The binder covers a largely helical patch on bacterial peptide methionine sulfoxide reductase MsrA. An alanine-rich helix face forms much of this surface, together with part of a neighbouring helix and a loop near the end of the chain.

Target sequence: MIRENLNNNVREITLAGGCFWGTEMYFKAIRGVIKTEVGYANGKTQNPTYEDVCHHNTGHAEVVKVTYDNQVISLPFLLSMYFEVIDPVAVNRQGNDVGIQYRTGIYYSDPADEAVILASVQALRMEYGVPLAIEVLPLENYSAAEGYHQEYLIKNPGGYCHIGNREFKKAAVARDPSIK

The starting design is a 67-residue minibinder that meets this patch mainly through its second and fourth helices.

Starting sequence: QYLPDEEIDERVREAVEIFKKTGRLMPLVFLLKMASREEKERLKKKYGELLGEKDRRPVMEIFDILL

This is the structural model for those sequences.
């Protein structure tokens, strides 16, 4: 039994959207996101290092595990924000970051979330008119990244970020229209 | 508990009109996430009868995924 789901509206979703420095900073800006953790997920091995993921064919994606308050934002809203900062047709890359670790993915912890995720991705596919590259899978083989990666752009404001300032500003003021 | 049937029917009608005008289906996903299974089945039948051929399939696919 997963204790976090017994008595509260605190929910979790794990999102791969390219370099996790930028994606973590983006999700932290969204009202209703309580906590973020960057890590590696859905690869072939367990407990990889950053070096392993980048250079040793572990198959992991760079991800952000997002903890959010479901009374403030819904999963479809959070996914709509995620869709704003990815190229959903790009295979194994986002922008200038090339590699399987930079693939897009939505990895769920609660099987009950799968239908809403699939519906959200289908809605996006209808807008694009072509197949999307976003994986939708259960979260597997998750490992938190090394401490210096956590909150990297807060600690290092001039650091590399694949997401532009316009997107950060949109995230900070966005509100879920389905929740009052 | 969900909104009264009249209110959810109005909101779903608005979401379908957004789809017809813009191609966007996320507003429908937002609303149907909150609907009961019985409400989704009723609305699927209603819109399966009301929508023209071009619009029916994309809308029915969202219902089918969420049912």
């Amino acid at each position: 039994m997963i204790r976090e789901n017994l008595n509260n509206n605190v929910r979790e979703i794990t999102l791969a959207g390219g370099c996790f420095w930028g994606t973590e900073m983006y999700f932290k800006a969204i009202r209703g996101v309580i906590k973020t953790e960057v890590g590696y997920a859905n690869g072939k091995t367990q407990n990889p290092t950053y070096e392993d993921v980048c250079h040793h064919n572990t198959g992991h994606a760079e991800v952000v595990k997002v903890t959010y308050d479901n009374q403030v934002i819904s999963l479809p809203f959070l996914l709509s924000m995620y869709f704003e900062v990815i190229d959903p047709v790009a295979v194994n890359r986002q922008g200038n970051d090339v590699g399987i670790q930079y693939r897009t993915g939505i990895y769920y912890s609660d099987p009950a979330d799968e239908a809403v995720i699939l519906a959200s991705v289908q809605a996006l596919r209808m807008e694009y008119g072509v197949p999307l590259a976003i994986e939708v899978l259960p979260l597997e083989n998750y490992s938190a990244a090394e401490g210096y990666h956590q909150e990297y752009l807060i600690k290092n404001p001039g650091g590399y970020c694949h997401i532009g300032n316009r997107e950060f500003k949109k995230a900070a003021v966005a509100r879920d229209p389905s929740i009052k | 508990q969900y909104l009264p049937d009249e209110e959810i029917d109005e909101r779903v009608r608005e979401a379908v009109e957004i789809f017809k005008k813009t191609g966007r289906l996320m507003p429908l996903v937002f609303l149907l996430k909150m609907a009961s299974r019985e409400e989704k089945e009723r609305l699927k039948k209603k819109y399966g009868e009301l929508l023209g051929e071009k619009d029916r399939r994309p809308v029915m696919e969202i219902f089918d995924i969420l049912l």

All structures and binding outcomes here are computed, not measured. Each variant is made from, and compared with, the current lead, which at first is the starting design.

Would L66F make the binder better?

Result: Probably not; the prediction is worse. L66, on binder helix 4, rests against target A115, V116 and A119. With phenylalanine there, the binder cannot be placed reliably, perhaps because a rigid ring fits these small side chains less well than leucine. L66 stays.

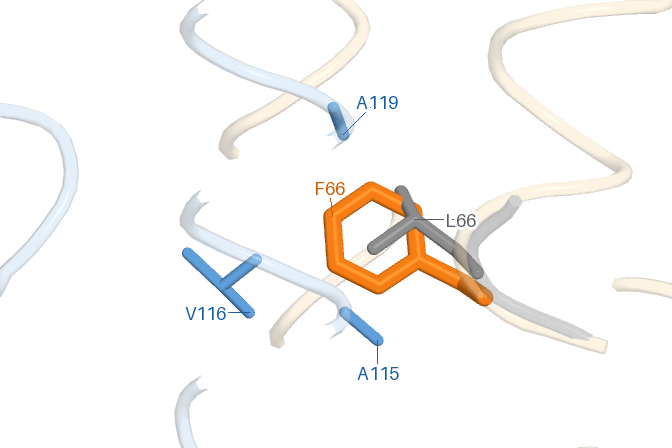
L66F overlaid on the earlier pose beside target A115, V116 and A119, with the old side chain gray, the new one orange and target residues blue. These views use one predicted model apiece and draw its polar contacts as dashes; the text goes by what most predictions agree on, which may be fewer bonds.

Should I expect F30M to boost binding?

Result: Yes, a large boost is predicted. F30, on binder helix 2, touches target P76, F77, P177 and S178, and methionine keeps all but S178. Elsewhere, binder R11 gains a hydrogen bond to the target's P177 backbone and binder M26 reaches target S80, while binder I65 leaves target A115. A slimmer, flexible side chain that is still nonpolar may let the surfaces settle together. This variant becomes the current lead.

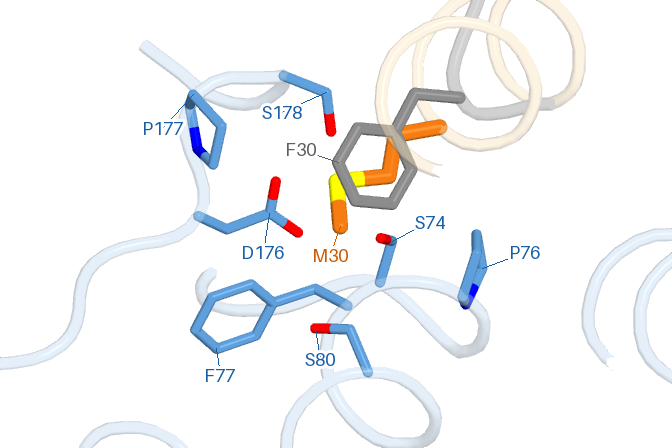
F30M among target P76, F77, P177 and S178.

Would M30Q disrupt binding to the target?

Result: Yes, severe disruption is predicted. Binder M30 lies against target P76, F77 and P177, whereas the glutamine variant has no dependable pose. The two side chains are similar in length, so the likely problem is a polar amide facing rings that offer it little hydrogen bonding. M30 is kept.

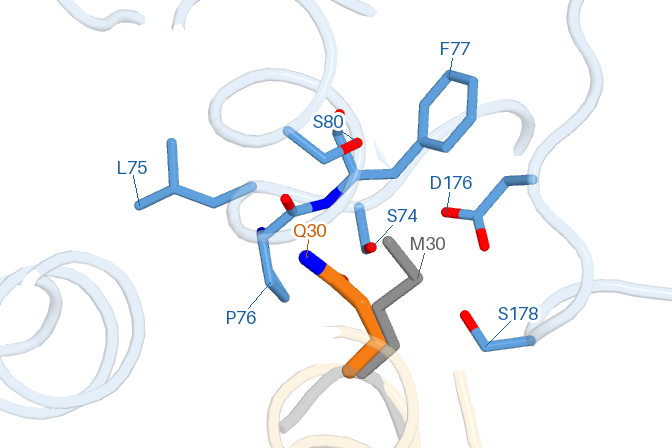
M30Q overlaid on the earlier pose, near target P76, F77 and S80.

Would R11L make the binder better?

Result: Probably not; it is modelled as far worse. R11 reaches from binder helix 1 to hydrogen-bond with the backbone of target P177. Leucine is shorter and has no side-chain donor, which may be why the binder's placement becomes uncertain. The current lead keeps R11.

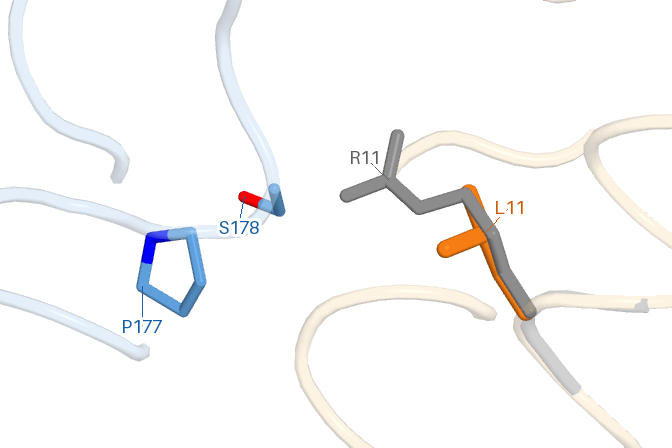
R11L superimposed on the earlier pose, beside target P177 and S178.

Should I expect I62V to boost binding?

Result: No, expect a steep decline. I62, on binder helix 4, leans on target Q122, while valine makes no lasting contact with the target. Both are branched and nonpolar, but valine is a carbon shorter and apparently cannot span the gap. The change is dropped.

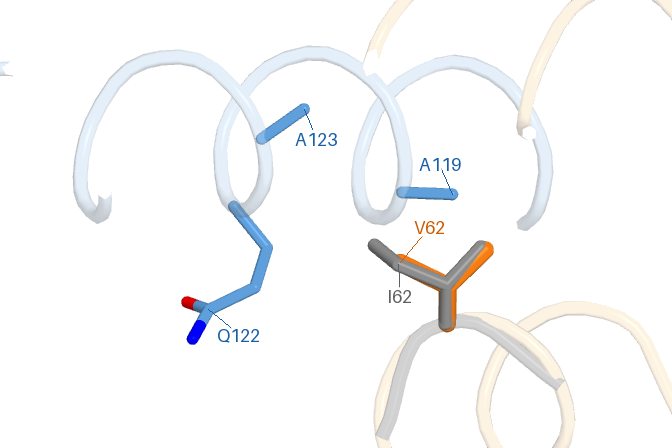
I62V opposite target A119, Q122 and A123.

Would R24K/L31A disrupt binding to the target?

Result: No, it is predicted to enhance binding. In a binder loop, K24 keeps arginine's positive charge and its contact with target E127. On helix 2, L31 only grazes target S178, and alanine has no steady contact.

Nearby, binder R11 moves its hydrogen bond from the backbone of target P177 to that of S178. Binder M26 trades target A123 for F83, and binder M30 loses target P177. The gain may come from this resettling, but neither change can be credited alone. Both are carried forward in the current lead.

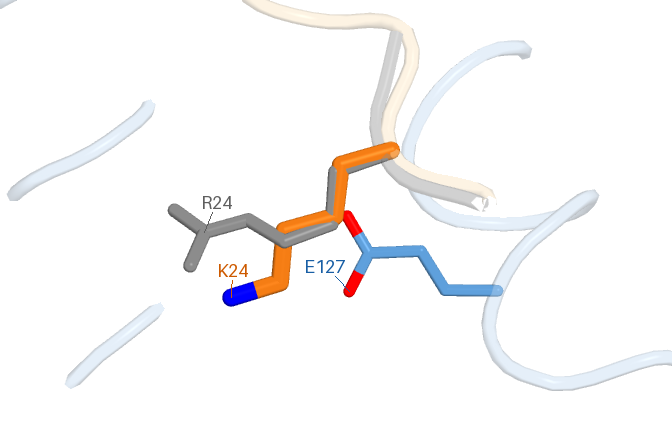
R24K beside target E127.

Would I62M/I65V make the binder better?

Result: Probably not; the prediction is much worse. On binder helix 4, I62 now touches target Q122 and A123, and I65 spreads across target A115, L118, A119 and Q122. The variant yields no trustworthy pose. Lost branching at 62 or lost reach at 65 could loosen the fit between helices, but the effects are not separated. Both isoleucines stay.

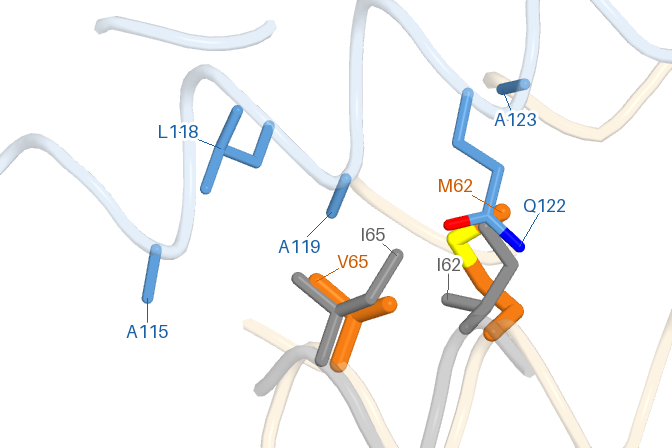
I62M/I65V along target A115, L118, A119, Q122 and A123.

Should I expect M26H/V29Y to boost binding?

Result: No, expect a sharp drop. On binder helix 2, M26 meets target P76, S80, F83 and S120, while V29 sits against target P76 and A119. The variant's position on the target is unresolved. Both changes put rigid, more polar rings where aliphatic side chains fit, and either might crowd the interface. Neither is adopted.

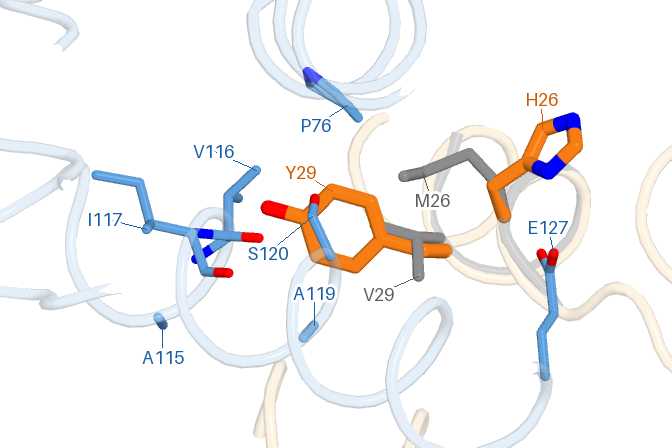
M26H/V29Y laid onto the earlier pose, near target P76, A119 and S120.

Would I62W disrupt binding to the target?

Result: Yes, modelled binding is badly disrupted. Binder I62 fits against target Q122 and A123, but with tryptophan no reliable arrangement emerges. Where valine seems too short, the broad indole ring is plausibly too large to lie between the helices. The current lead is unchanged.

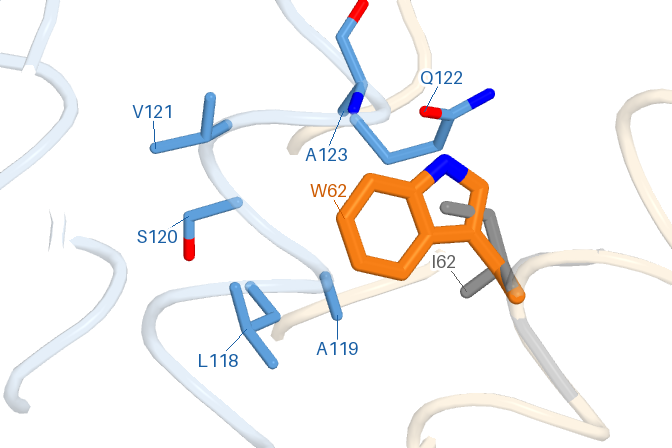
I62W overlaid on the earlier pose, facing target A119, Q122 and A123.

Would M30V make the binder better?

Result: Probably not; it looks far worse in the prediction. Binder M30 touches target P76 and F77, but valine reaches only P76. Binder R11 gains a hydrogen bond to the target's P177 backbone and binder E61 meets target M126, without making up the loss. Nonpolar character alone seems insufficient at position 30, which probably also needs the length to reach target F77. Methionine stays.

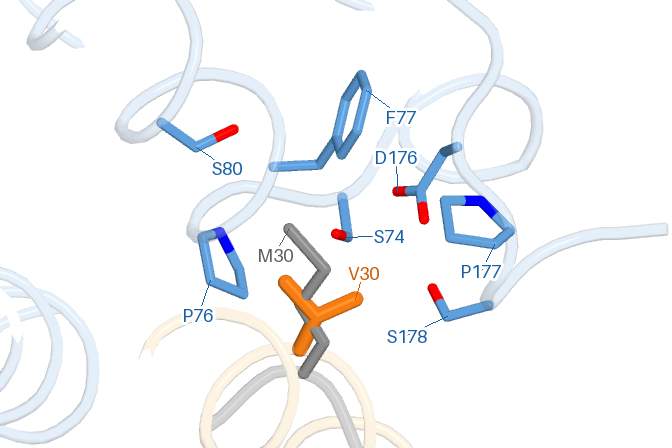
M30V near target P76, F77 and P177.

Should I expect I62V to boost binding now that R24K/L31A is in place?

Result: No, a decline is predicted. Binder I62 contacts target Q122 and A123, and valine holds neither. The penalty is milder than in the earlier background, but insufficient reach again looks like the cause. I62 is retained.

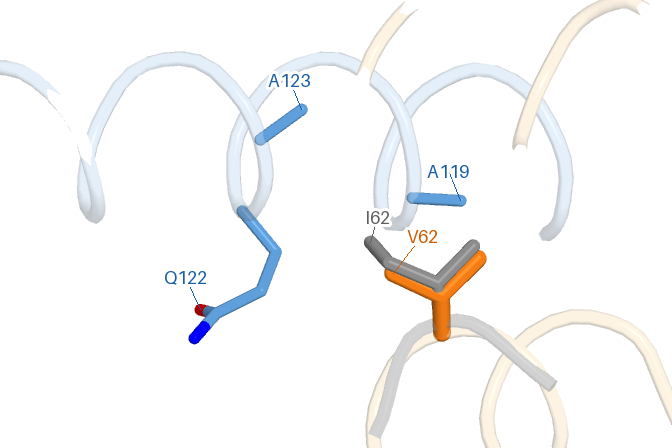
I62V beside target A119, Q122 and A123.

Would I62Y disrupt binding to the target?

Result: Yes, a major loss of binding is predicted. The binder takes a different pose. In place of isoleucine's contacts with target Q122 and A123, tyrosine hydrogen-bonds to the backbone of target N165 and rests on target K169. The ring may not fit the original site, and a new hydrogen bond elsewhere need not mean a better interface. The variant is set aside.

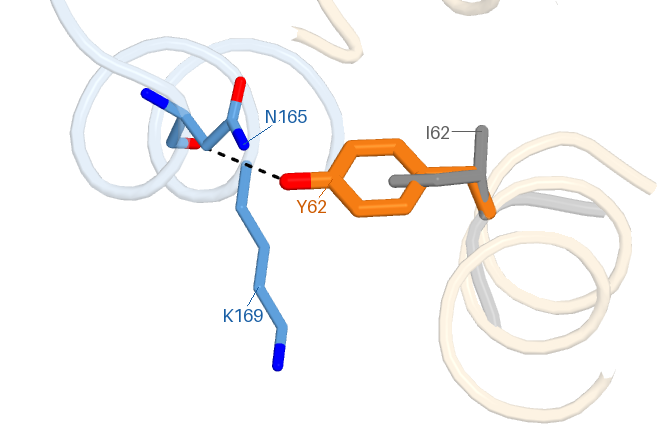
I62Y with target N165 and K169, the old binder laid onto the new pose.

Would L66N make the binder better?

Result: Probably not; the computed outcome is far worse. Binder L66 covers target A115, V116 and A119, and the asparagine variant cannot be placed with confidence. These target side chains offer an amide no hydrogen-bond partner. Taken with L66F, this suggests a preference for a medium-sized aliphatic group, and leucine stays.

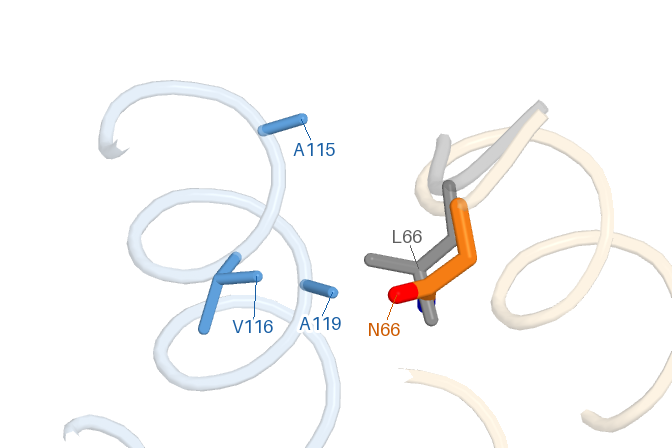
L66N superimposed on the earlier pose, against target A115, V116 and A119.

Should I expect M26R/I65A to boost binding?

Result: No, expect a large decline. Arginine brings a charge to where binder M26 meets target P76, S80, F83 and S120. Alanine removes most of the side chain with which binder I65 covers target A115, L118, A119 and Q122. No dependable pose results. A buried charge, lost packing or both could be responsible, and neither change is kept.

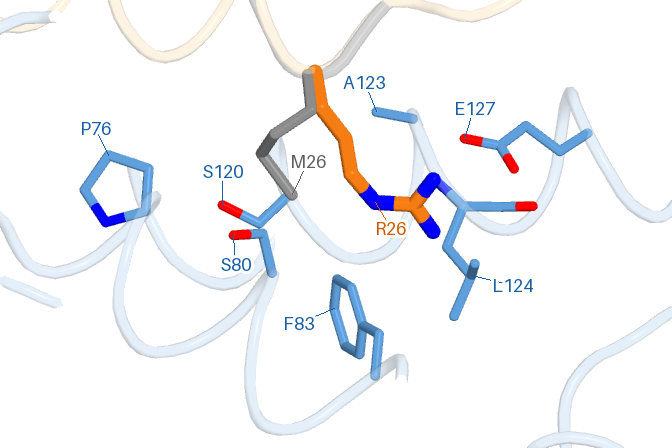
M26R laid onto the earlier pose, among target P76, S80, F83 and S120.

Would K33T disrupt binding to the target?

Result: No, predicted binding improves. K33, on binder helix 2, touches target P76 and V116. Threonine keeps only P76, and binder I62 loses target A123, so the contacts do not explain the gain. One possibility is that a short, uncharged side chain sits more easily beside this nonpolar patch. The variant becomes the current lead.

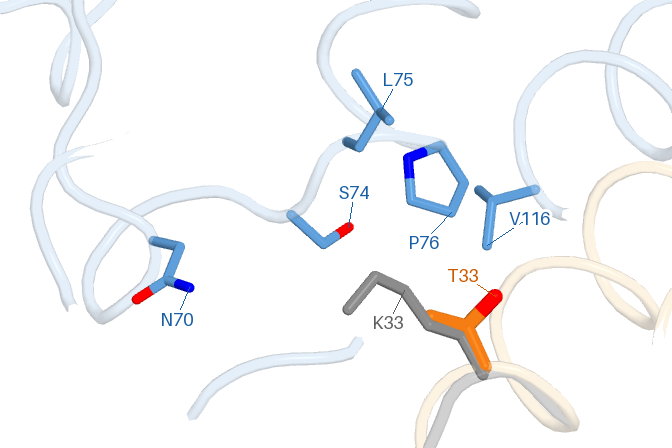
K33T near target P76 and V116.

Would M26Y/V29I make the binder better?

Result: Probably not; it is predicted to be much worse. Binder M26 now touches target S80, F83 and S120, and tyrosine retains only S80. At binder position 29, isoleucine keeps valine's contacts with target P76, A119 and S120.

Binder K24 gains a salt bridge with target E127, binder M30 reaches target S178, and binder T33 shifts from target P76 to V116. Meanwhile, binder R11 and I62 stop packing against target S178 and Q122, respectively. A poor fit for tyrosine is plausible, although the extra bulk at 29 may also matter. Both changes are dropped.

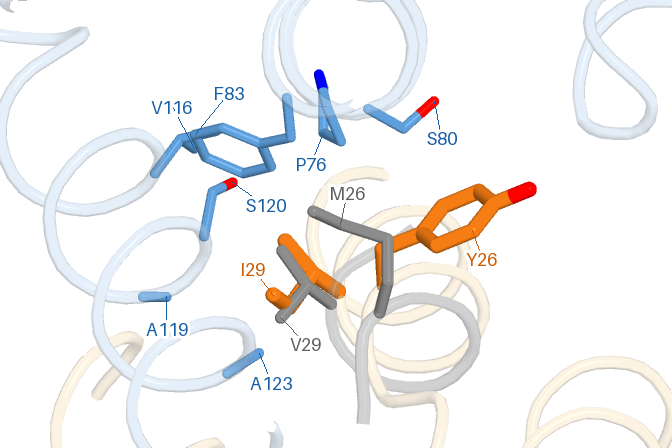
M26Y/V29I with target P76, S80, F83, A119 and S120.

Should I expect R11K/T33K to boost binding?

Result: No, expect a heavy loss. Binder R11 both lies against target S178 and hydrogen-bonds to its backbone, whereas lysine bonds to the backbone of target P177. Binder K33 keeps target P76 and regains V116. A new salt bridge joins binder E7 to target K180, and binder M26 and E61 pick up target P76 and M126, respectively, but these additions do not compensate. T33K undoes a favorable change and probably explains some of the loss, while the share due to R11K is not isolated. R11 and T33 stay.

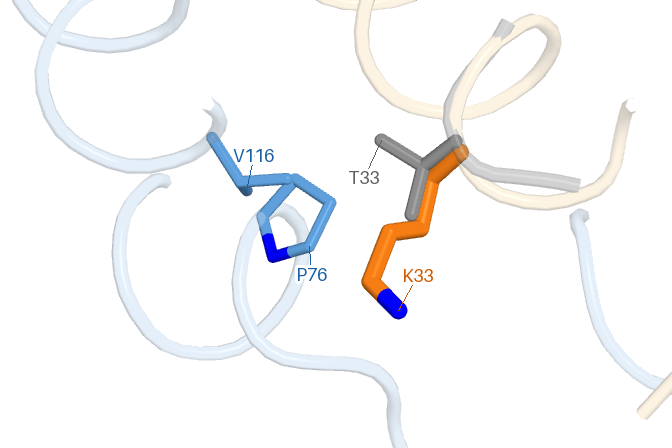
T33K beside target P76 and V116.

Would T33F/I65E disrupt binding to the target?

Result: Yes, computed binding is much weaker. Binder T33 touches only target P76, and phenylalanine adds S74 and V116. At binder position 65, glutamate keeps target L118 and A119 but gives up A115 and Q122. Binder M26 trades target F83 for P76, binder V29 loses target P76, and binder I62 regains target A123. A charge against nonpolar side chains is probably costly, though the new ring may also unsettle helix 2. Neither change is carried forward.

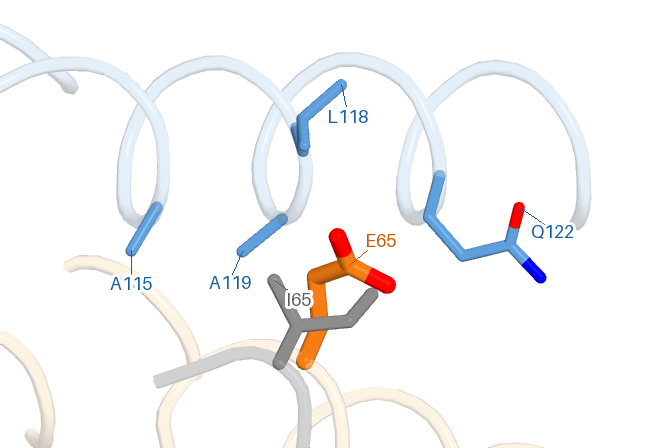
I65E facing target A115, L118, A119 and Q122.

The best design overall carries R24K/F30M/L31A/K33T. It is predicted to bind far better than the starting design, and its interface is modelled with confidence.

Final sequence: QYLPDEEIDERVREAVEIFKKTGKLMPLVMALTMASREEKERLKKKYGELLGEKDRRPVMEIFDILL

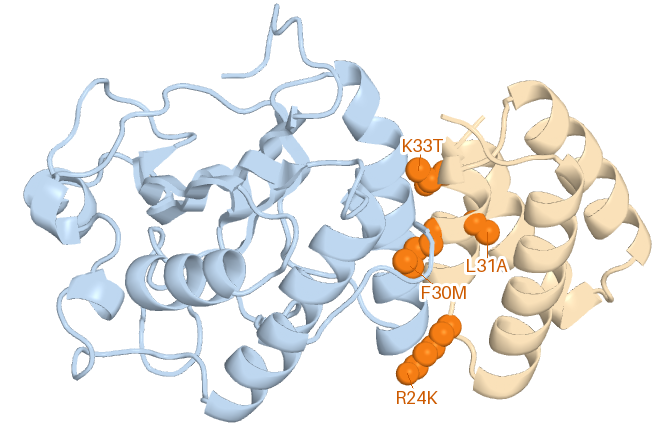
The whole final complex, with the target pale blue, the binder pale orange and the side chains that differ from the start shown as orange spheres.

Against this surface of MsrA, the predictions favor closely sized, nonpolar side chains on two binder helices. On helix 2, the clearest preference is for methionine at 30, which reaches target P76 and F77 and outperforms phenylalanine, glutamine and valine. Binder M26 covers target S80, F83 and S120, and binder V29 meets target P76, A119 and S120, although both are tested only in paired changes. At binder position 33, compact threonine is favored over lysine.

On helix 4, the predictions favor isoleucine at 62 against target Q122 and leucine at 66 over target A115, V116 and A119. Binder I65 spans the same target helix, with support from paired changes only. At the rim, they favor arginine at binder position 11, which can hydrogen-bond to the backbone of the target's loop. Binder K24 and A31 are favored as a pair. Binder L25, P58 and E61 also contact the target but are never varied.

The predictions argue against aromatic rings at binder positions 30, 62 and 66, shortening to valine at 30 or 62, and polar amides at 30 or 66. Less directly, they also discourage charges at 26 and 65. They appear to reward a close fit in this nonpolar core more than extra hydrogen bonds or salt bridges around its edge.